Client: My target is the quinol monooxygenase YgiN from Streptosporangiales: MSAGESGPPSRVCRALVWQAGPVIAIIRYSVPEERAAAFLEDAEGILDLFAAQPGYVRGRVARAVDEPGLWALVSEWEGAGFYRRALSAARMAMYPLMTLMINEPTAFEEVYPADG

My starting design is this 70-residue minibinder: MKFRLEVKENGKEMEFEVSEEHLKIFSSFLVPDAIEDFAEENGIEPEEVVDLVKENGVLELVGLKITRIQ

Here is the predicted structure of the unmutated complex.
Amino acid sequence: MSAGESGPPSRVCRALVWQAGPVIAIIRYSVPEERAAAFLEDAEGILDLFAAQPGYVRGRVARAVDEPGLWALVSEWEGAGFYRRALSAARMAMYPLMTLMINEPTAFEEVYPADG
Amino acid sequence: MKFRLEVKENGKEMEFEVSEEHLKIFSSFLVPDAIEDFAEENGIEPEEVVDLVKENGVLELVGLKITRIQ
């Protein structure tokens, strides 16, 4: 019978830091006109929570120019890990808006421009 | 298909009705700790919770209850 213990230490596990570069987060919402004022108040509160998080750069709430009811909560982060942790910190404030959220990727690595 | 979400976290409580698509957002984008723990304990991905509630009609965890209502 063998002792069954694991052999040498595993190869390098995926312990990479996900925050290799700046991230632009764009969370899109479909907001009925009658809910726009309440949505804006909630979105401002979410950005206030984001602004308290490490790695936050700035944030904005925007409306689409040519599509009524399409809104975006836009924020910038020093890395994806910061954004993910900020989402976790703000999730209770974000849940009420979940039914308005458009289910598409929100986090984008900044590729251009390369300089500030 | 519609679901009722009842969330109690950090002394706050909320309840709201969501579509299946929004339940996926809840279980994959803004994932509560209870769902992550449950998924790990049961060897599934968090987004598979949607299928469990569709099949069983209800899932009740600490601070979270999801009920199929339509």

Where do they meet?

Consultant: The structures and binding effects I describe are all computed predictions, not experimental findings. The binder covers a largely hydrophobic helical stretch of the target and the loop that follows it. From the binder's strands, V7, M14 and F16 lie against a patch formed by target M92, Y95, P96 and M98. On its first helix, H22 meets target T99, F26 and L30 touch target Y95, and I25 and F29 reach the loop around target M101. Binder E9 and D33 form salt bridges with target R91.

Client: Call the best design so far the baseline. For the first trial, which binds more tightly, L5F or the baseline?

Consultant: Neither; their predicted binding is about equal, so the baseline stays. On the binder's first strand, L5 only grazes target M98, and F5 finds no lasting contact. Binder H22 gains a hydrogen bond to the target M98 backbone and binder F29 picks up target M94, without evident benefit.

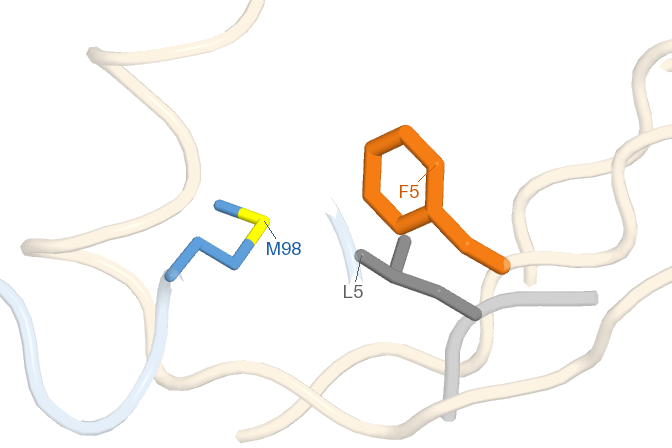
L5F near target M98, with the old side chain in gray, the new one in orange and the target in blue. These views use one predicted model apiece and draw its polar contacts as dashes; the text counts only contacts that most of the models share.

Client: Could you help me understand how V18Y/I25S/D33Y affects recognition of the target?

Consultant: Predicted recognition suffers. Binder V18 brushes target M98 and T99, binder I25 rests on target M101 and N103, and binder D33 pairs with target R91. The variant has no reliable placement. Lost hydrophobic surface, lost charge or added bulk could each contribute.

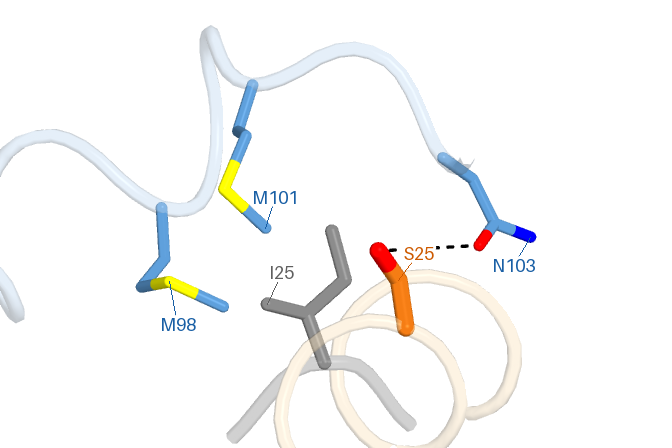
I25S beside target M98, M101 and N103.

Client: Would L30E outcompete the baseline for the target?

Consultant: No, it is predicted to lose. Binder L30 nestles among target L87, R91, M94 and Y95, with a backbone hydrogen bond to Y95. Where E30 would sit is uncertain, but burying a carboxylate in this mostly nonpolar patch is probably costly, even with an arginine nearby.

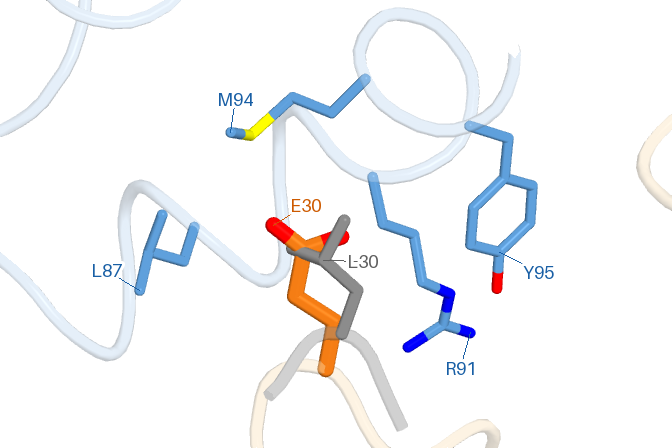
L30E among target L87, R91, M94 and Y95.

Client: Is M14K/H22Q/I25E worth synthesizing for tighter binding?

Consultant: No, it is expected to bind far worse. Binder M14 covers target M92 and P96, binder H22 hydrogen-bonds to the target T99 backbone, and binder I25 lies against the target loop. No dependable complex emerges. Replacing hydrophobic side chains with charged ones is a plausible cause, though no single substitution can be blamed.

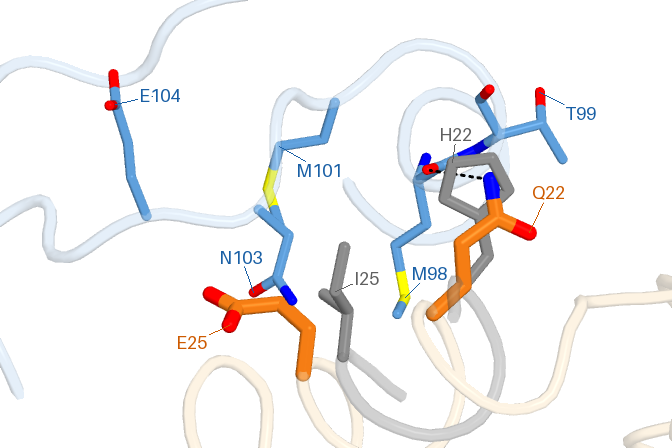
I25E and H22Q near target M98, T99, M101 and N103.

Client: What's the binding verdict on E9R?

Consultant: Unfavorable: weaker predicted binding. E9, on the binder's first strand, pairs with target R91 and touches target M92. The variant's contacts are unresolved, but reversing the charge presumably turns attraction into repulsion.

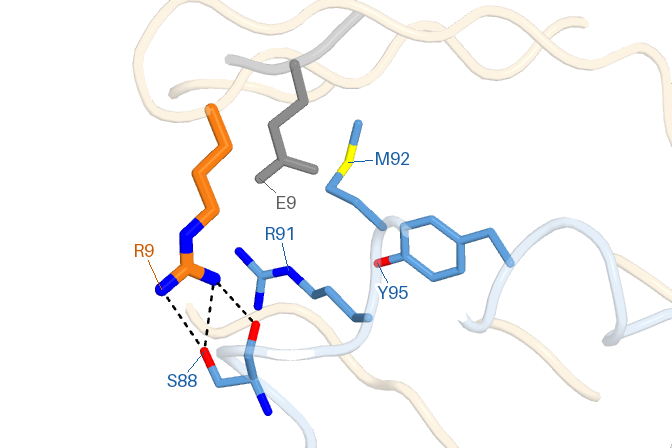
E9R near target S88, R91, M92 and Y95.

Client: Compare L5E/H22T/F26Q with the baseline: which binds more tightly?

Consultant: The baseline does, by prediction. Binder L5 is marginal, but H22 bonds to target T99, and the binder's F26 ring lies on target Y95 and M98. The variant cannot be placed with confidence. Glutamine may replace that ring poorly, and threonine may be too short for the hydrogen bond; this trial cannot separate the effects.

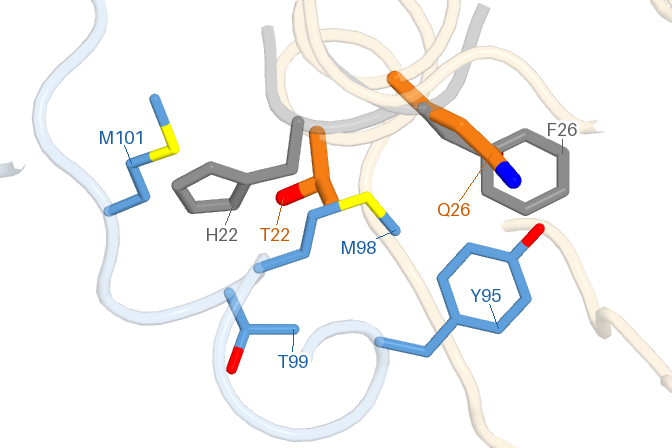
H22T and F26Q beside target Y95, M98, T99 and M101.

Client: I wonder what F29Y does to recognition.

Consultant: Predicted recognition improves, and F29Y joins the baseline. Binder F29 contacts target I27, L87, M101 and T106. Tyrosine leaves I27 and L87 and lies along the target loop, touching M101, E104, P105 and T106 while hydrogen-bonding to N103 and the E104 backbone. The likely advantage is that it keeps an aromatic ring while offering a hydroxyl to the loop's polar groups.

Nearby, binder E21 gains a hydrogen bond to target N103, and binder L30 trades target L87 and R91 for M98.

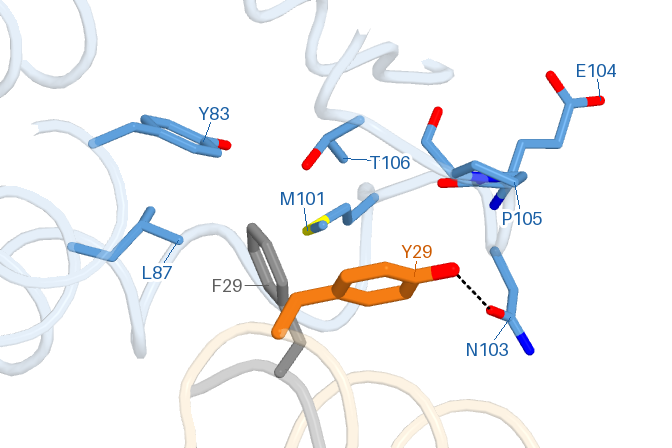
F29Y with target L87, M101, N103, E104, P105 and T106.

Client: Would H22Q/I25A/L30F outcompete this new baseline?

Consultant: No, it is predicted to lose by a wide margin. In the baseline, these helix residues span the site: H22 on target T99, I25 on target M98, M101 and N103, and L30 on target M94, Y95 and M98. No convincing bound arrangement appears for the variant. Alanine may leave a gap while phenylalanine crowds its neighbors, and glutamine may not reproduce the histidine's fit.

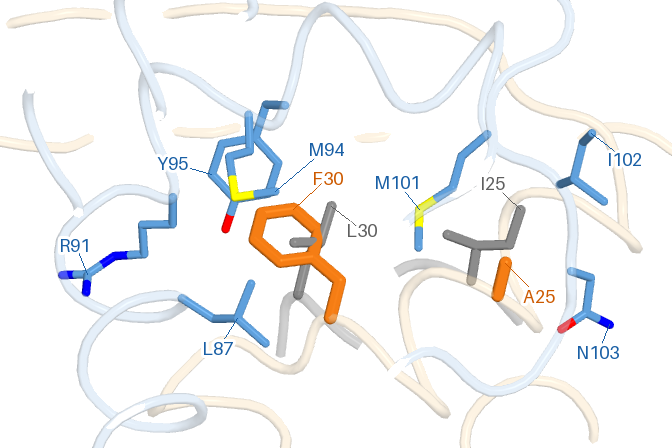
L30F and I25A near target M94, Y95, M101 and N103.

Client: Is D33M worth making if I want tighter binding?

Consultant: No, its modelled binding is weaker. D33, on the binder's second helix, forms a salt bridge with target R91, whereas M33 holds no stable contact. With nothing else substituted, the lost charge pairing is the likely reason.

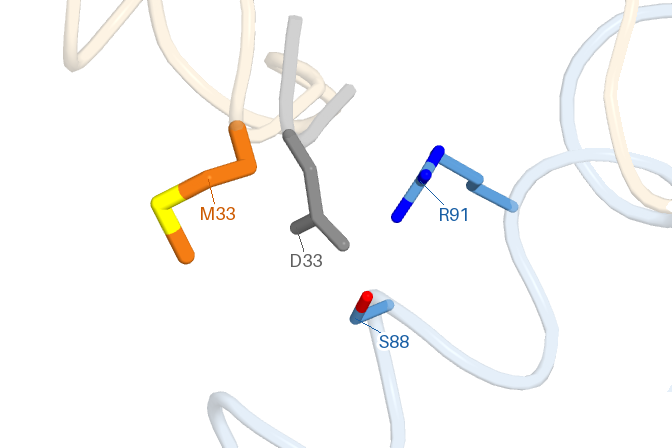
D33M near target S88 and R91.

Client: What's the verdict on E9H/I25F/F26Y?

Consultant: Unfavorable: much weaker predicted binding. The binder gives up an acid paired with target R91, enlarges the side chain against target M101 and N103, and adds a hydroxyl beside target Y95 and M98. Without a trustworthy structure for the variant, lost attraction and crowding remain only possibilities.

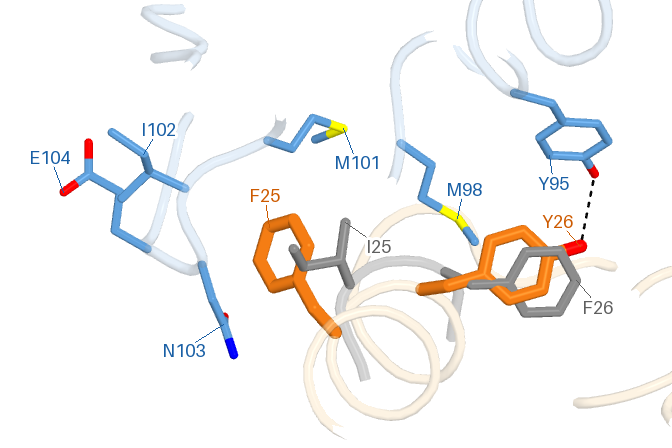
I25F and F26Y near target Y95, M98, M101 and N103.

Client: Which binds more tightly, V18I/E48D or the baseline?

Consultant: The variant is predicted to, and both substitutions carry forward. On the binder's second strand, I18 only skims target M98 and T99, as V18 does. Position 48, on its third helix, has no persistent target contact with either acid. Isoleucine's extra carbon might improve local packing, but the contacts don't explain the gain or show which substitution supplies it.

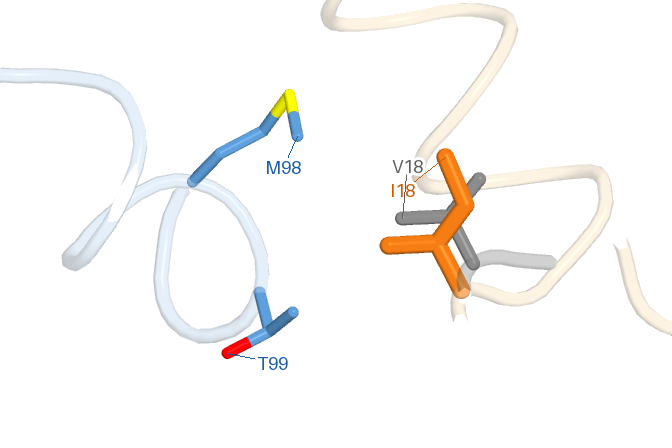
V18I beside target M98 and T99.

Client: Help me understand the effect of I25R on recognition.

Consultant: Recognition suffers badly in the prediction. Binder I25 sits against target M101 and N103, and with arginine there is no credible docked arrangement. This trial isolates position 25, suggesting that a long, charged side chain is a poor replacement for a compact hydrophobic one against this loop.

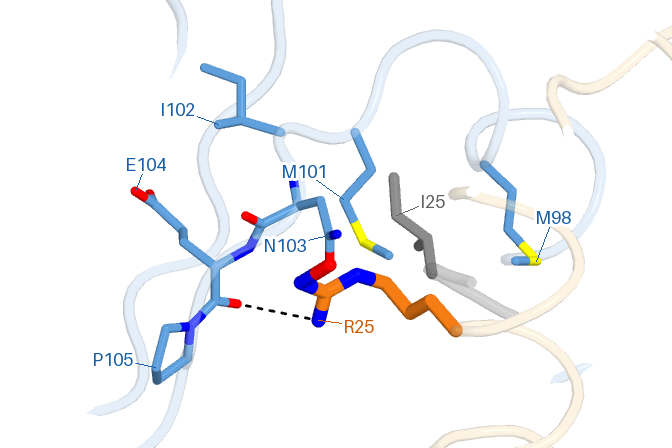
I25R near target M98, M101, I102 and N103.

Client: Would K12E/S27T/E45F outcompete the baseline?

Consultant: Yes, it is predicted to, and it becomes the baseline. Binder position 12, on the second strand, only grazes target M92 as either lysine or glutamate. Binder positions 27, in the first helix, and 45, in a loop, make no sustained target contact before or after. Altered charge or internal packing might matter, but the contacts leave the improvement unexplained.

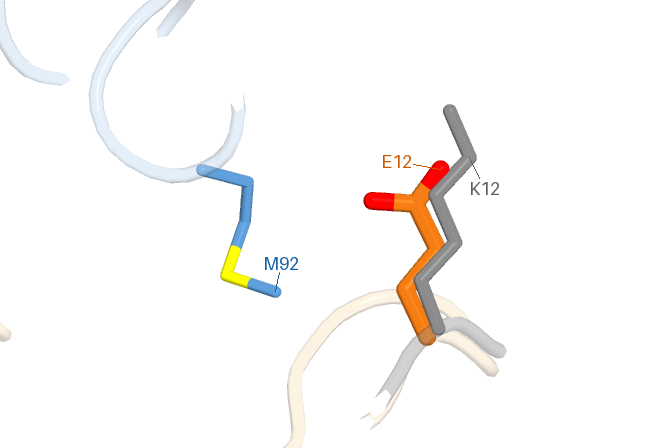
K12E near target M92.

Client: Is A34I worth synthesizing?

Consultant: Yes, likely so: predicted binding improves, and I34 is kept. On the binder's second helix, A34 has no regular target contact, while isoleucine just reaches target R91. Elsewhere, binder L5 and F16 gain packing against target M98, and binder L30 against target M101. The hydrogen bonds from binder E21 to target N103 and from the binder L30 backbone to target Y95 disappear. The larger side chain may help indirectly, by reseating the binder on the methionines.

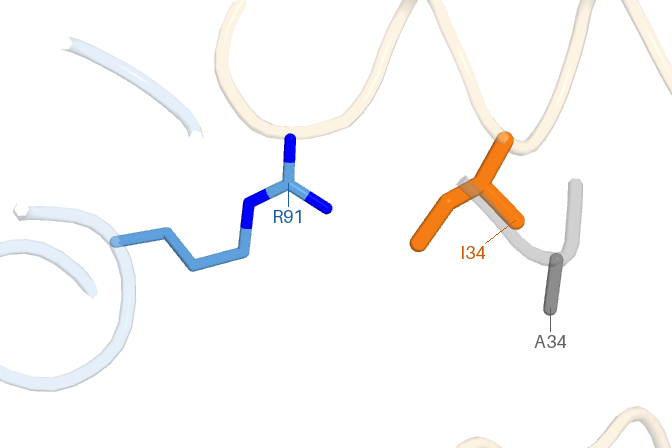
A34I near target R91, with the old binder laid onto the new pose.

Client: What's the binding verdict on V49I?

Consultant: Indifferent: no real predicted change, so V49 stays. Neither side chain engages the target from the binder's third helix. Binder E21 gains contact with target N103 while binder I18 loses target M98, apparently to little net effect.

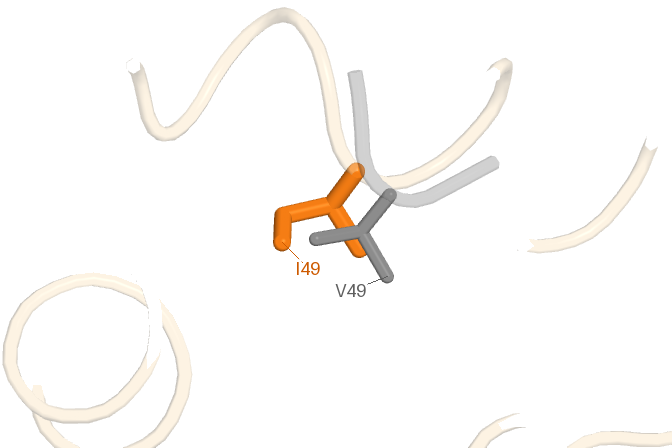
V49I, with no target residue close enough to be drawn.

Client: Compare E9Y/I25A/I34A with the baseline: which holds the target more tightly?

Consultant: The baseline, by a large predicted margin. Here binder E9 touches target M92, binder I25 covers target M101 and N103, and binder I34 brushes target R91. The variant has no well-defined position on the target. It undoes the helpful A34I, trims the side chain against the loop and swaps an acid for a bulky ring, any of which could contribute.

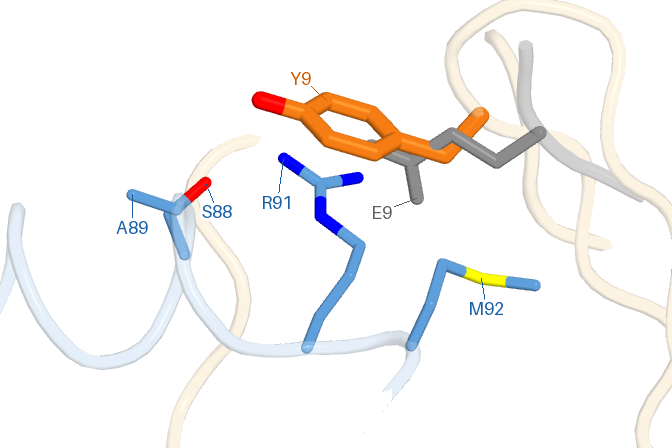
E9Y near target S88, A89, R91 and M92.

Client: I wonder how S19D/F45E affects recognition.

Consultant: Predicted recognition is essentially the same, and the baseline stands. Neither binder position 19, on the second strand, nor loop position 45 keeps contact with the target before or after. Binder I18 loses its packing against target M98 without an apparent penalty.

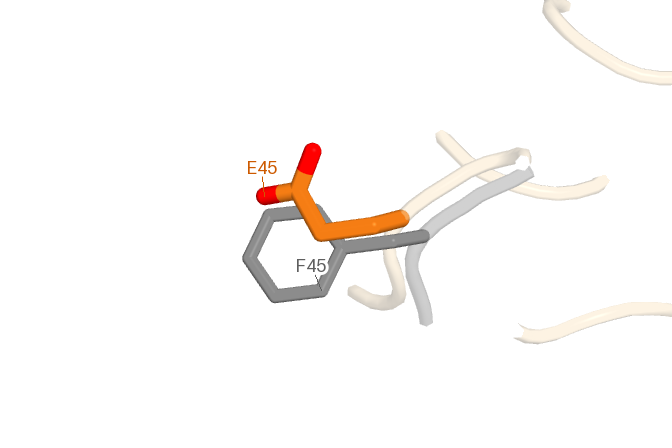
F45E, with no target residue near enough to show.

Client: Would S19D alone outcompete the baseline?

Consultant: No, it is predicted to lose heavily. Neither serine nor aspartate engages the target steadily. Elsewhere, binder L5, Y29 and L30 lose packing against target M98, T106 and M101 respectively, although the L30 backbone regains its hydrogen bond to target Y95.

Aspartate is tolerated here alongside F45E, so its effect seems to depend on the rest of the binder. The contacts don't reveal why.

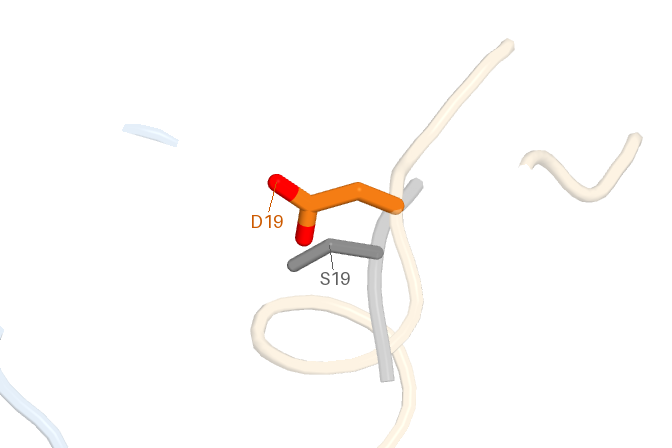
S19D, with no target residue within drawing range.

Client: Which design comes out best overall?

Consultant: The one carrying K12E/V18I/S27T/F29Y/A34I/E45F/E48D. It is predicted to bind far better than the starting design, with a confidently modelled interface. Its sequence is: MKFRLEVKENGEEMEFEISEEHLKIFTSYLVPDIIEDFAEENGIFPEDVVDLVKENGVLELVGLKITRIQ

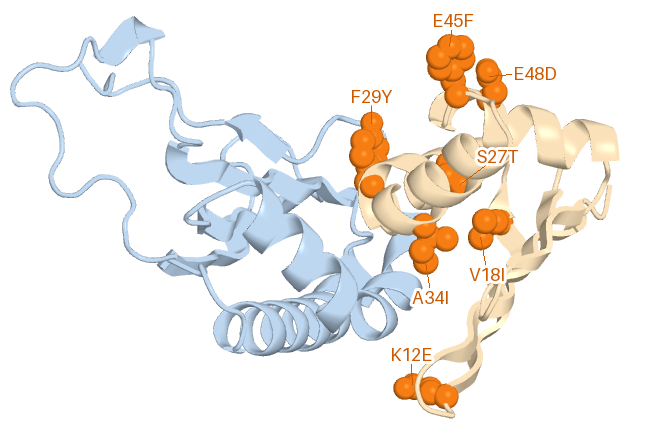
The whole final complex, with the target in pale blue, the binder in pale orange and side chains that differ from the start as orange spheres.

Client: So what does this target want from a binder?

Consultant: The predictions favor a hydrophobic center with polar partners at its edges. Binder V7, M14, F16, F26 and L30, supported by L5 and I18, cover the target's methionine-rich surface around Y95 and M98. Toward the target loop, they favor isoleucine at binder position 25 and tyrosine at 29, whose ring lies along the loop while its hydroxyl can bond to target N103. Binder H22 stays against target T99, though, like M14 and F26, it is never substituted alone.

Acids suit the target's arginines: binder D33 pairs with target R91, and binder E36 with target R84. Glutamate also fares better than arginine at binder position 9, although in the final design it only contacts target M92. Isoleucine is preferred to alanine at binder position 34, perhaps through the overall fit. The other retained substitutions help as groups, with no individual credit established.

The predictions argue against charged replacements for binder I25 or L30, against reversing the charge of E9 and against removing that of D33. Every combination that replaces I25 also fares worse. Even away from the interface, a substitution such as S19D needs judging in the exact sequence that will carry it.